# Fitting a nanobody to an acidic surface of a DUF4258 protein

A surface rich in carboxylates poses a difficult problem for a binder. Its charged groups are well solvated, and a partner that covers them must compensate for the water it displaces while also fitting the nonpolar side chains and exposed backbone nearby. The site studied here, on a bacterial DUF4258 domain-containing protein, presented this mixture.

Target sequence: MDIFEEILARFKSGEYAVSDHAIIEGRKDGIDPKTIKKLEYVAINGKIIEEYPERKRILIYSEIEEDNLPVHIVVDYSDLEEPVIVTSYVPDSKYWIKYQIRKK

Starting nanobody sequence: QVQLVESGGGLVQAGGSLRLSCAASGFDFEYFGMAWFRRAPGKEREFVAYINFNGRKTEYTDSVKGRFTISRDHAKNTVSLQMNSLRPEDTAVYYCAKLPYGPRGPYDYWGQGTRVTVSA

The predicted pose of the binder on its target:
């Protein structure tokens, strides 16, 4: 089974965790109310836009339609049975093309 | 201020059951994973059970699998440990713990503990 299919299945089944950092930083950027539900939406419906295999992390992008808000989450998959959302933020267009491609 | 208060410990004969409860306050309970640890006399604290923030993922140390069940109730802000088929080696002080994430992360806060004694 593809690693990323397994990660998606874990988010869909609720077998995941969210770090304090991801909640706190997401709220600071306006990913609220219902912060965890919004981060879960990104994990399930988003697009993997970068991969960091050395640290077993991926960057996922989605727009939350309700808020017209672009959101990034970083997922740590060191434990495939319980992936962790370790950070979240609203990407700054200074550093991202269409919120998806990192500018040099 | 985070508070975790365990209760439900006591003396029970081998083969019996106990239900431990942990009342949680001072944080948004529904966002965090919770765990039970225990410390037997003369031993280090050991992991017993874990439940993630939404209750969909649980994990148990091998020696309690099939006998212990962790659960949580977001309406009451409680975590419970149902302990069945108790054995003398389950004798310990049981601690509730709050986690920022997953069972392998650092534990932020701990309760005072509740004593469980299982007699032969």
């Amino acid at each position: 089974m593809d690693i990323f299919e397994e990660i998606l299945a874990r988010f869909k089944s609720g077998e995941y965790a969210v770090s304090d950092h991801a909640i706190i930083e997401g709220r600071k950027d306006g990913i609220d109310p219902k912060t965890i539900k919004k981060l879960e939406y990104v994990a399930i419906n988003g697009k993997i836009i970068e991969e960091y295999p050395e640290r077993k992390r991926i960057l996922i992008y989605s727009e939350i339609e309700e808020d017209n808000l672009p959101v990034h989450i970083v997922v740590d998959y060191s434990d495939l049975e319980e992936p962790v959302i370790v950070t979240s933020y609203v990407p700054d267009s200074k550093y991202w093309i269409k919120y998806q491609i990192r500018k040099k | 201020q985070v508070q975790l208060v365990e209760s439900g410990g006591g003396l029970v004969q081998a083969g019996g059951s106990l239900r431990l409860s942990c009342a949680a306050s001072g944080f948004d309970f529904e966002y965090f994973g919770m765990a039970w640890f225990r410390r037997a006399p003369g031993k280090e604290r050991e992991f017993v059970a874990y439940i993630n923030f939404n209750g969909r993922k649980t994990e148990y140390t091998d020696s309690v699998k099939g006998r212990f069940t962790i659960s949580r109730d977001h309406a009451k802000n409680t975590v419970s440990l149902q302990m069945n088929s108790l054995r003398p080696e389950d004798t310990a002080v049981y601690y509730c713990a709050k986690l920022p994430y997953g069972p392998r992360g650092p534990y932020d806060y701990w309760g005072q503990g509740t004593r469980v004694t299982v007699s032969a």

All structures and changes in binding described here were predicted by computation, and none was measured. Residues are numbered sequentially along each chain, not by an antibody scheme. Each step made one or more replacements in the working design, the best nanobody up to that point, and was judged against it.

## CDR2 and the target's glutamates

The first replacement was K57L. The binder's lysine lay against target E15, E81 and E82 and formed a salt bridge with E81, but it also sat near the like charge of target R10. Predicted affinity decreased, and the variant could not be placed reliably on the target. In the starting design, the salt bridge may have been worth more than relief from the repulsion.

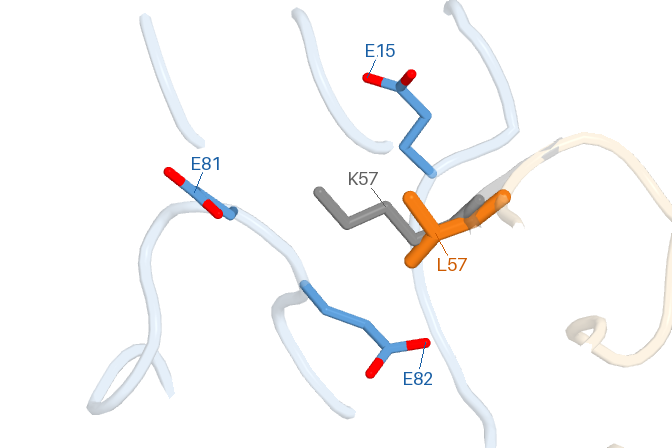
K57L beside target E15, E81 and E82, with the old side chain in gray, the new one in orange and target residues in blue. In every panel, a dashed line is a polar contact in that particular model; the discussion ignores those that don't recur across predictions.

Y50N shortened a CDR2 tyrosine that rested against target E82 and hydrogen-bonded to it. The result was a large predicted loss, with no dependable structure of the complex. Asparagine can also donate a hydrogen bond, but it probably lacked the reach to make this one.

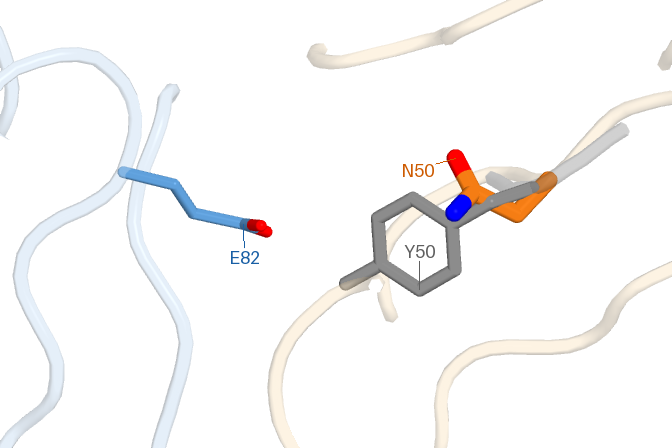
Y50N with target E82.

N54T altered a CDR2 residue that hydrogen-bonded to the backbone of target G14. Predicted affinity was essentially unchanged, and the asparagine was retained. Threonine preserved the bond and added contact with G14, while binder F53 reached target V18. Either small polar side chain appeared adequate here.

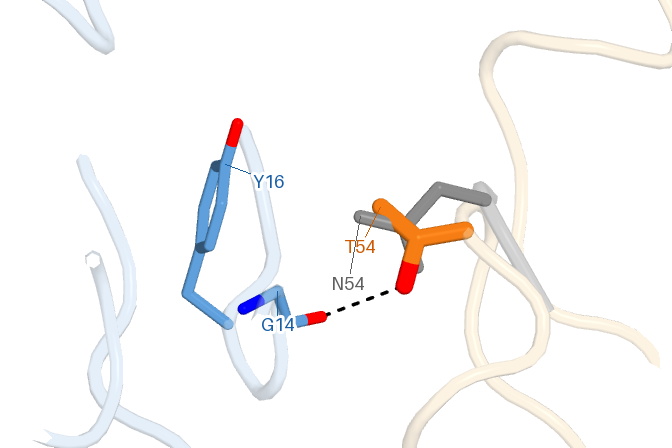
N54T near target G14 and Y16.

K57Q put a neutral amide in place of the lysine that touched target E15, E81 and E82. This was computed to be strongly unfavorable, and the binding geometry was uncertain. Polarity alone apparently could not substitute for the charge, although why glutamine fared worse than leucine remained unexplained.

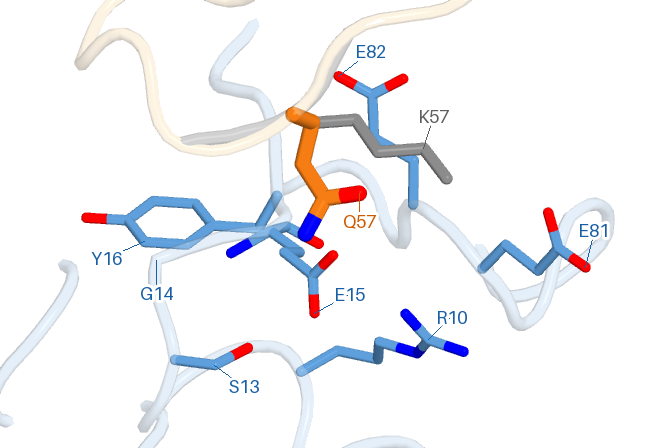
K57Q, overlaid on the earlier design's pose, among target residues including R10, E15, E81 and E82.

K57L/P100D combined removal of the same lysine with a change in CDR3, where the proline only grazed target V18, S19 and D20. The pair was predicted to impair binding severely and gave no trustworthy pose. An aspartate near target D20 could have added repulsion, but its effect was not tested alone.

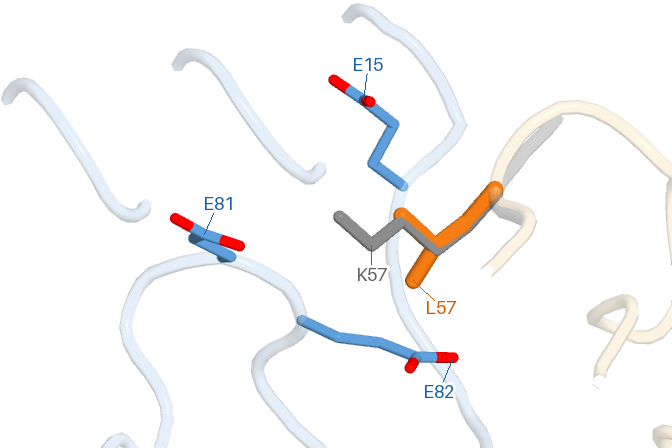
K57L from the K57L/P100D pair, with target E15, E81 and E82.

F53L/K57R kept a positive charge beside the target's glutamates and replaced the aromatic ring that lay against target Y16, A17 and I36. Predicted affinity decreased sharply. Without a reliable model of the complex, lost nonpolar contact at binder position 53 could not be distinguished from a poor fit of the arginine.

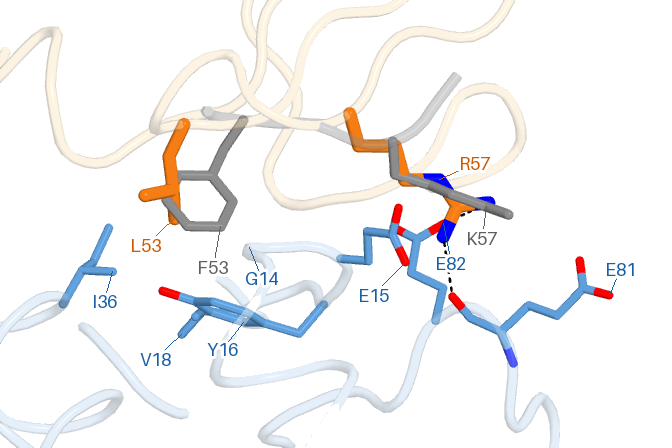
F53L/K57R with target residues including E15, Y16, I36, E81 and E82.

K57L/P100R removed the salt bridge to target E81 and introduced a cation where the proline had brushed target V18, S19 and D20. A large predicted loss followed, again without a well-defined pose. Since opposite charges at binder position 100 had fared alike, charge alone seemed an insufficient explanation. The starting sequence remained the working design.

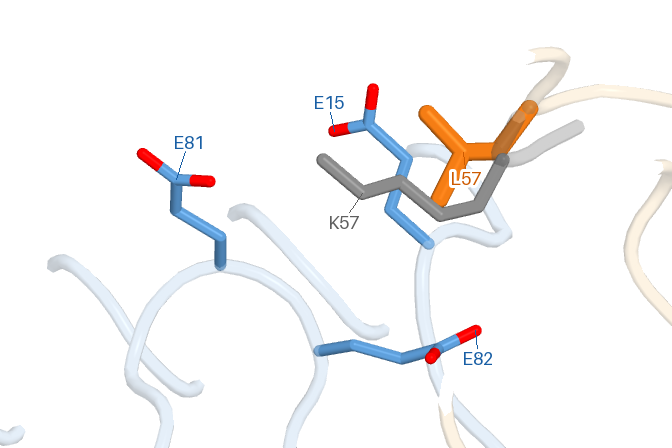
K57L from the K57L/P100R pair, with target E15, E81 and E82.

## The CDR3 and CDR1 contacts

P103R replaced a CDR3 proline that made only glancing contact with target E82. Predicted affinity increased greatly, and the variant became the working design. The arginine formed salt bridges with target D79 and E81 and lay along E81 and E82, while the new residue also made a backbone hydrogen bond with E82. Elsewhere, binder Y101 gained a hydrogen bond to target D76 and left target S19, and binder K57 lost contact with target E82. The gain probably came from a long cation reaching into the acidic loop, perhaps helped by the backbone NH that proline lacks.

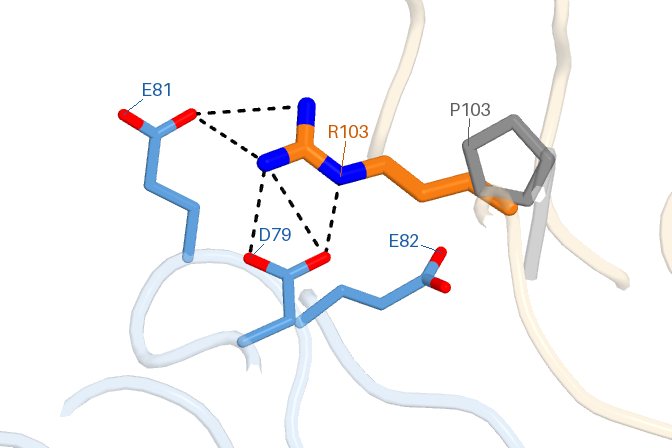
P103R with target D79, E81 and E82.

In CDR1, Y31V replaced a tyrosine that contacted target I23, R27 and I36 and hydrogen-bonded to R27. The change was computed to be about neutral and was not adopted. Valine kept the contacts with both isoleucines but lost those with R27, suggesting that modest nonpolar coverage of this helical patch was sufficient.

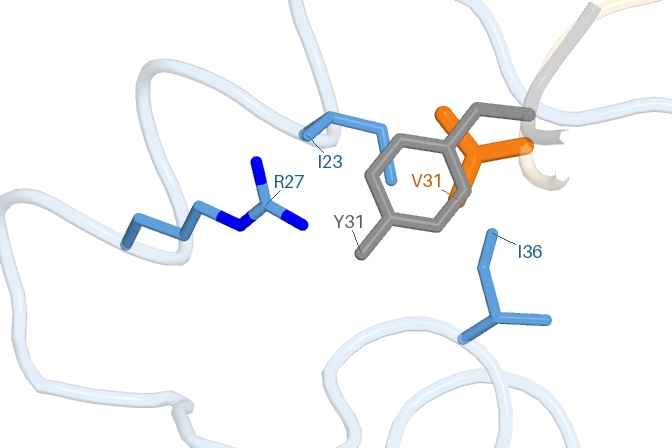
Y31V beside target I23, R27 and I36.

R103T substituted a short hydroxyl-bearing residue for the arginine that bridged target D79 and E81. It was predicted to impair binding greatly. Threonine scarcely reached target D79 and E82. Although binder Y101 regained target S19, other interactions of the working design disappeared: the salt bridges from binder D28 to target R27 and from binder R104 to target D79, and the bond between the backbones of binder P100 and target D20. The arginine may therefore have steadied the interface well beyond its own contacts.

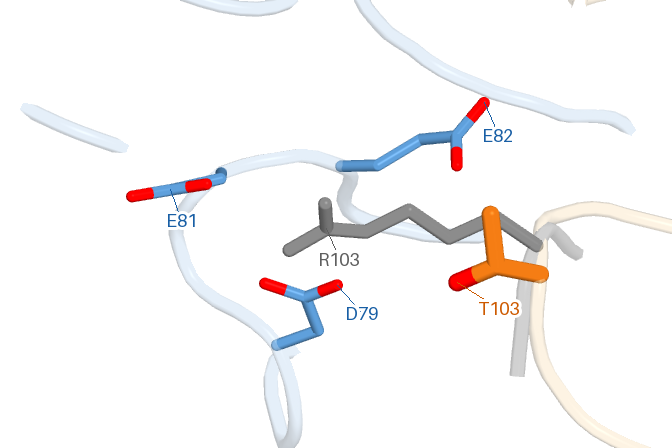
R103T with target D79, E81 and E82.

R103Y placed a large aromatic residue at the same position, opposite target D79, E81 and E82. This too gave a large predicted loss. The backbone hydrogen bond with E82 survived, but the salt bridges did not, and binder R104 lost its ion pair with target D79 while gaining contact with S78. Bulk and a backbone bond were apparently no substitute for the positive charge.

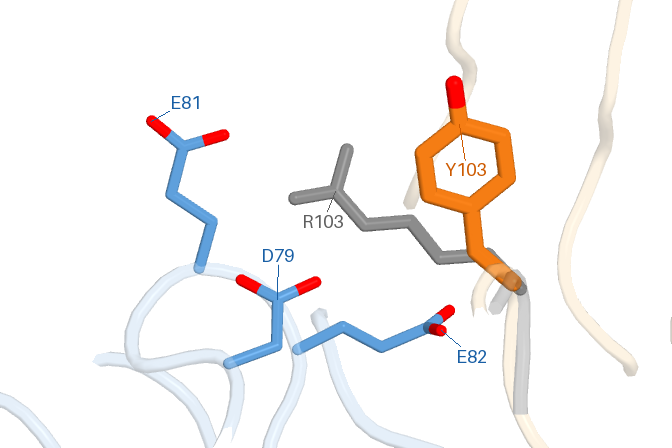
R103Y with target D79, E81 and E82.

R104H changed the neighboring arginine, which lay against target D79 and formed a salt bridge with it. Predicted affinity decreased. Histidine still touched D79 and hydrogen-bonded to it, while binder R103 lost its close fit against target E81. Because histidine is mostly uncharged at neutral pH, the result suggested that D79 was better matched by a full charge.

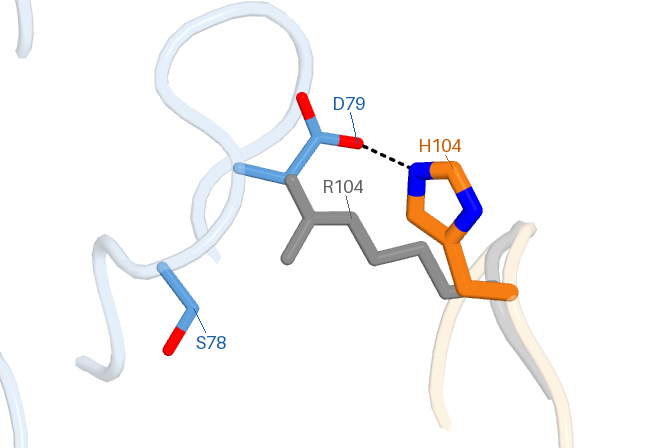
R104H beside target S78 and D79.

## CDR2 and CDR3 around target E82

Y50K offered target E82 a cation in place of the tyrosine's ring contact and hydrogen bond. The replacement was computed to be strongly unfavorable, even though the lysine formed a salt bridge with E82 and binder K57 regained contact there. Binder R103 lost its bridge to target D79 and its packing against E81, and the backbone bond from binder P100 to target D20 was broken. A new ion pair thus seemed unable to repay the loss of the ring and the disturbance to CDR3.

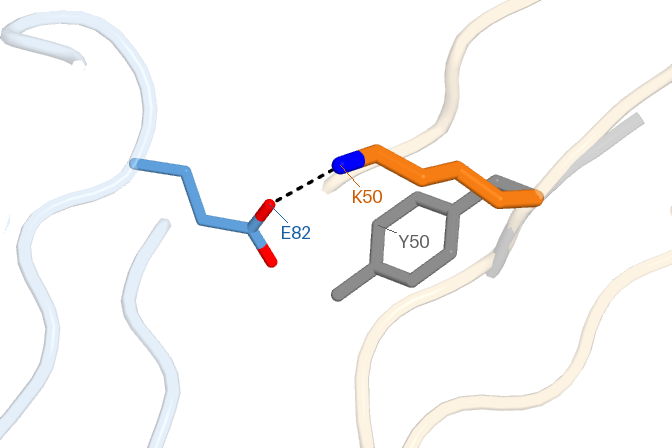
Y50K with target E82.

K57L/P100K changed both loops. In the working design, binder K57 touched target E15 and paired with E81 while remaining near R10, and binder P100 shared a backbone hydrogen bond with target D20. The pair produced a predicted gain and was carried forward with P103R. Leucine settled against target E15 and E82, while the new lysine kept the backbone bond and added contact with D20. Binder Y101 gained packing against target D76, and binder R103 lost its packing against target E81.

K57L had been computed to be unfavorable in the starting design, both alone and in pairs. Possibly R103 now supplied enough charge at target E81 to make the lysine dispensable, so that removing its repulsion with target R10 became worthwhile. Neither replacement was tested alone in this background, however, so the gain could be assigned only to the pair.

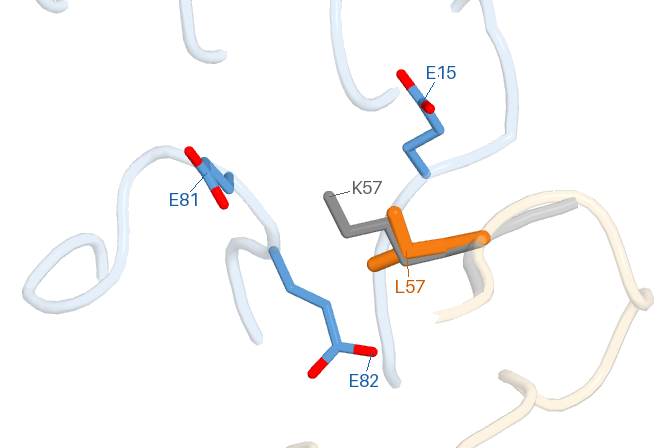
K57L from the K57L/P100K pair, with target E15, E81 and E82.

Y50F/R104Y removed both the hydroxyl that bonded to target E82 and the charge that paired with target D79. Predicted affinity decreased steeply. Phenylalanine made only marginal contact with E82, and the new tyrosine rested against D79 without an ion pair. Binder Y101 also shifted its packing from target D76 to S19. Both lost polar interactions plausibly contributed, in proportions that this step could not resolve.

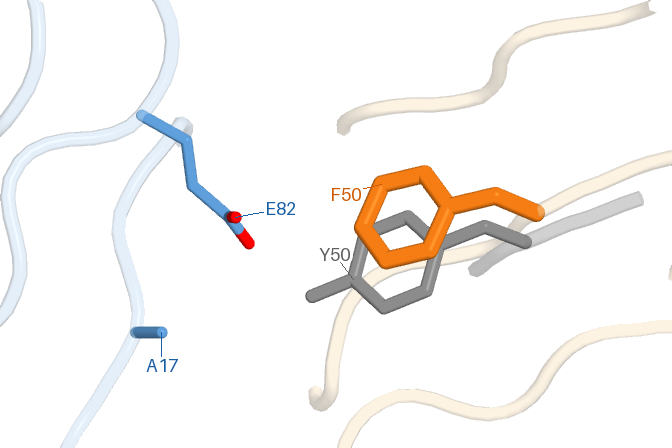
Y50F from the Y50F/R104Y pair, with target A17 and E82.

## The target's strands and the region around D20

Y101I replaced a CDR3 tyrosine that hydrogen-bonded to target R57 and D76 and covered the target's strand residues D76, V84 and V86. It was predicted to impair binding. Isoleucine touched only target S19 and V84. Binder F53 gained contact with target A17, but binder D28 lost its salt bridge to target R27, and binder K100 lost its backbone bond to target D20. Tyrosine probably suited this spot because its ring could cover the valines while its hydroxyl met the charged groups beside them.

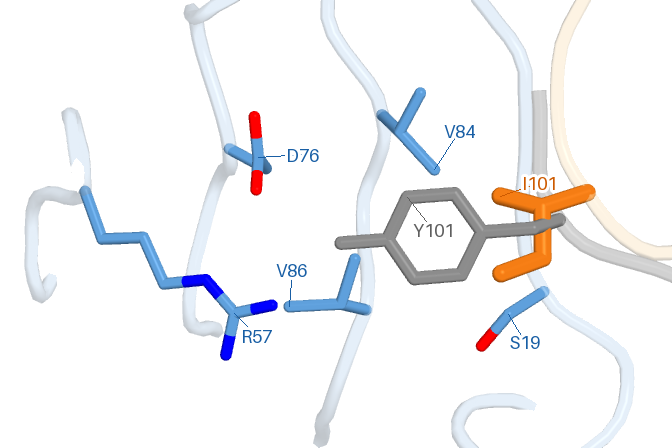
Y101I among target S19, R57, D76, V84 and V86.

F32L/K98S altered the binder on either of two loops facing target D20, which the CDR1 phenylalanine lay against and the CDR3 lysine touched only lightly. The outcome was a predicted loss, and neither new residue kept a persistent contact with the target. Binder Y31 left target R27 for D20, binder F53 gained target A17, and binder Y101 moved its packing from target D76 to S19. The smaller side chains may have left the loops less well supported, although their separate effects were unknown.

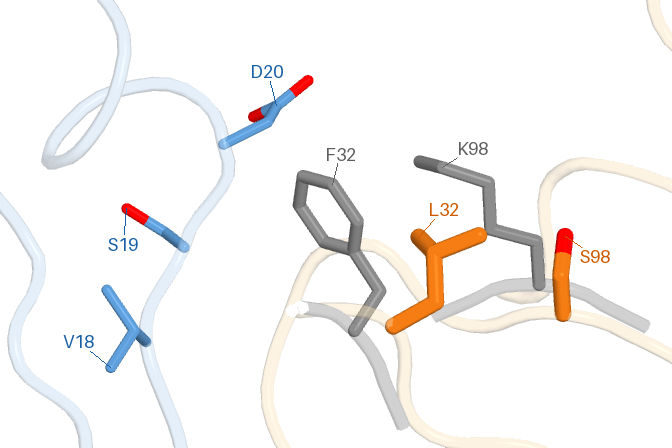
F32L/K98S near target V18, S19 and D20.

## The interface as a whole

The best design overall carried K57L/P100K/P103R. Its predicted affinity was far higher than that of the starting nanobody, and its interface was modelled with confidence.

Final nanobody sequence: QVQLVESGGGLVQAGGSLRLSCAASGFDFEYFGMAWFRRAPGKEREFVAYINFNGRLTEYTDSVKGRFTISRDHAKNTVSLQMNSLRPEDTAVYYCAKLKYGRRGPYDYWGQGTRVTVSA

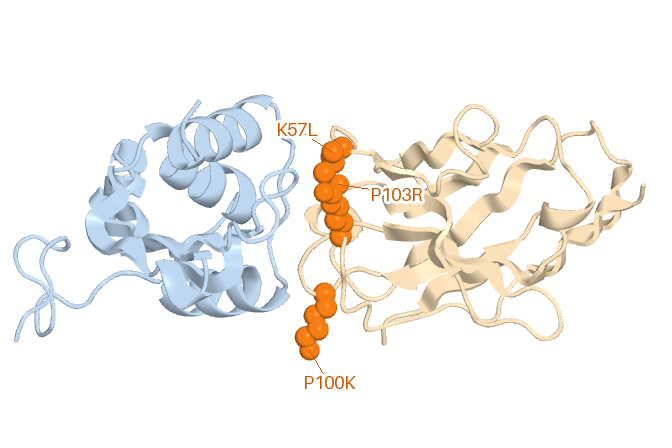
The whole final complex, with the target in pale blue, the binder in pale orange and the side chains that differ from the start as orange spheres.

Above all, the predictions favored long cations in CDR3 facing the target's acidic loop of D79, E81 and E82. Arginine at binder position 103 gave the only gain traceable to a single replacement, and arginine was also preferred at 104. Tyrosine was favored at binder position 50, against target E82, and at 101, across the target's strands, apparently because both sites suited a ring bearing a hydrogen-bonding group. Leucine at binder position 57 and lysine at 100 were favored as a pair with R103 already present. Binder positions 31 and 54 tolerated valine and threonine, respectively, whereas the case for keeping binder F32, F53 and K98 rested only on paired replacements.

The predictions argued against removing the charge at binder positions 103 or 104, giving up the tyrosines at 50 or 101, or neutralizing binder K57 before target E81 had another partner. They also argued against adding positive charge indiscriminately: even on this acidic surface, a new salt bridge was computed to be unfavorable when it came at the expense of established contacts.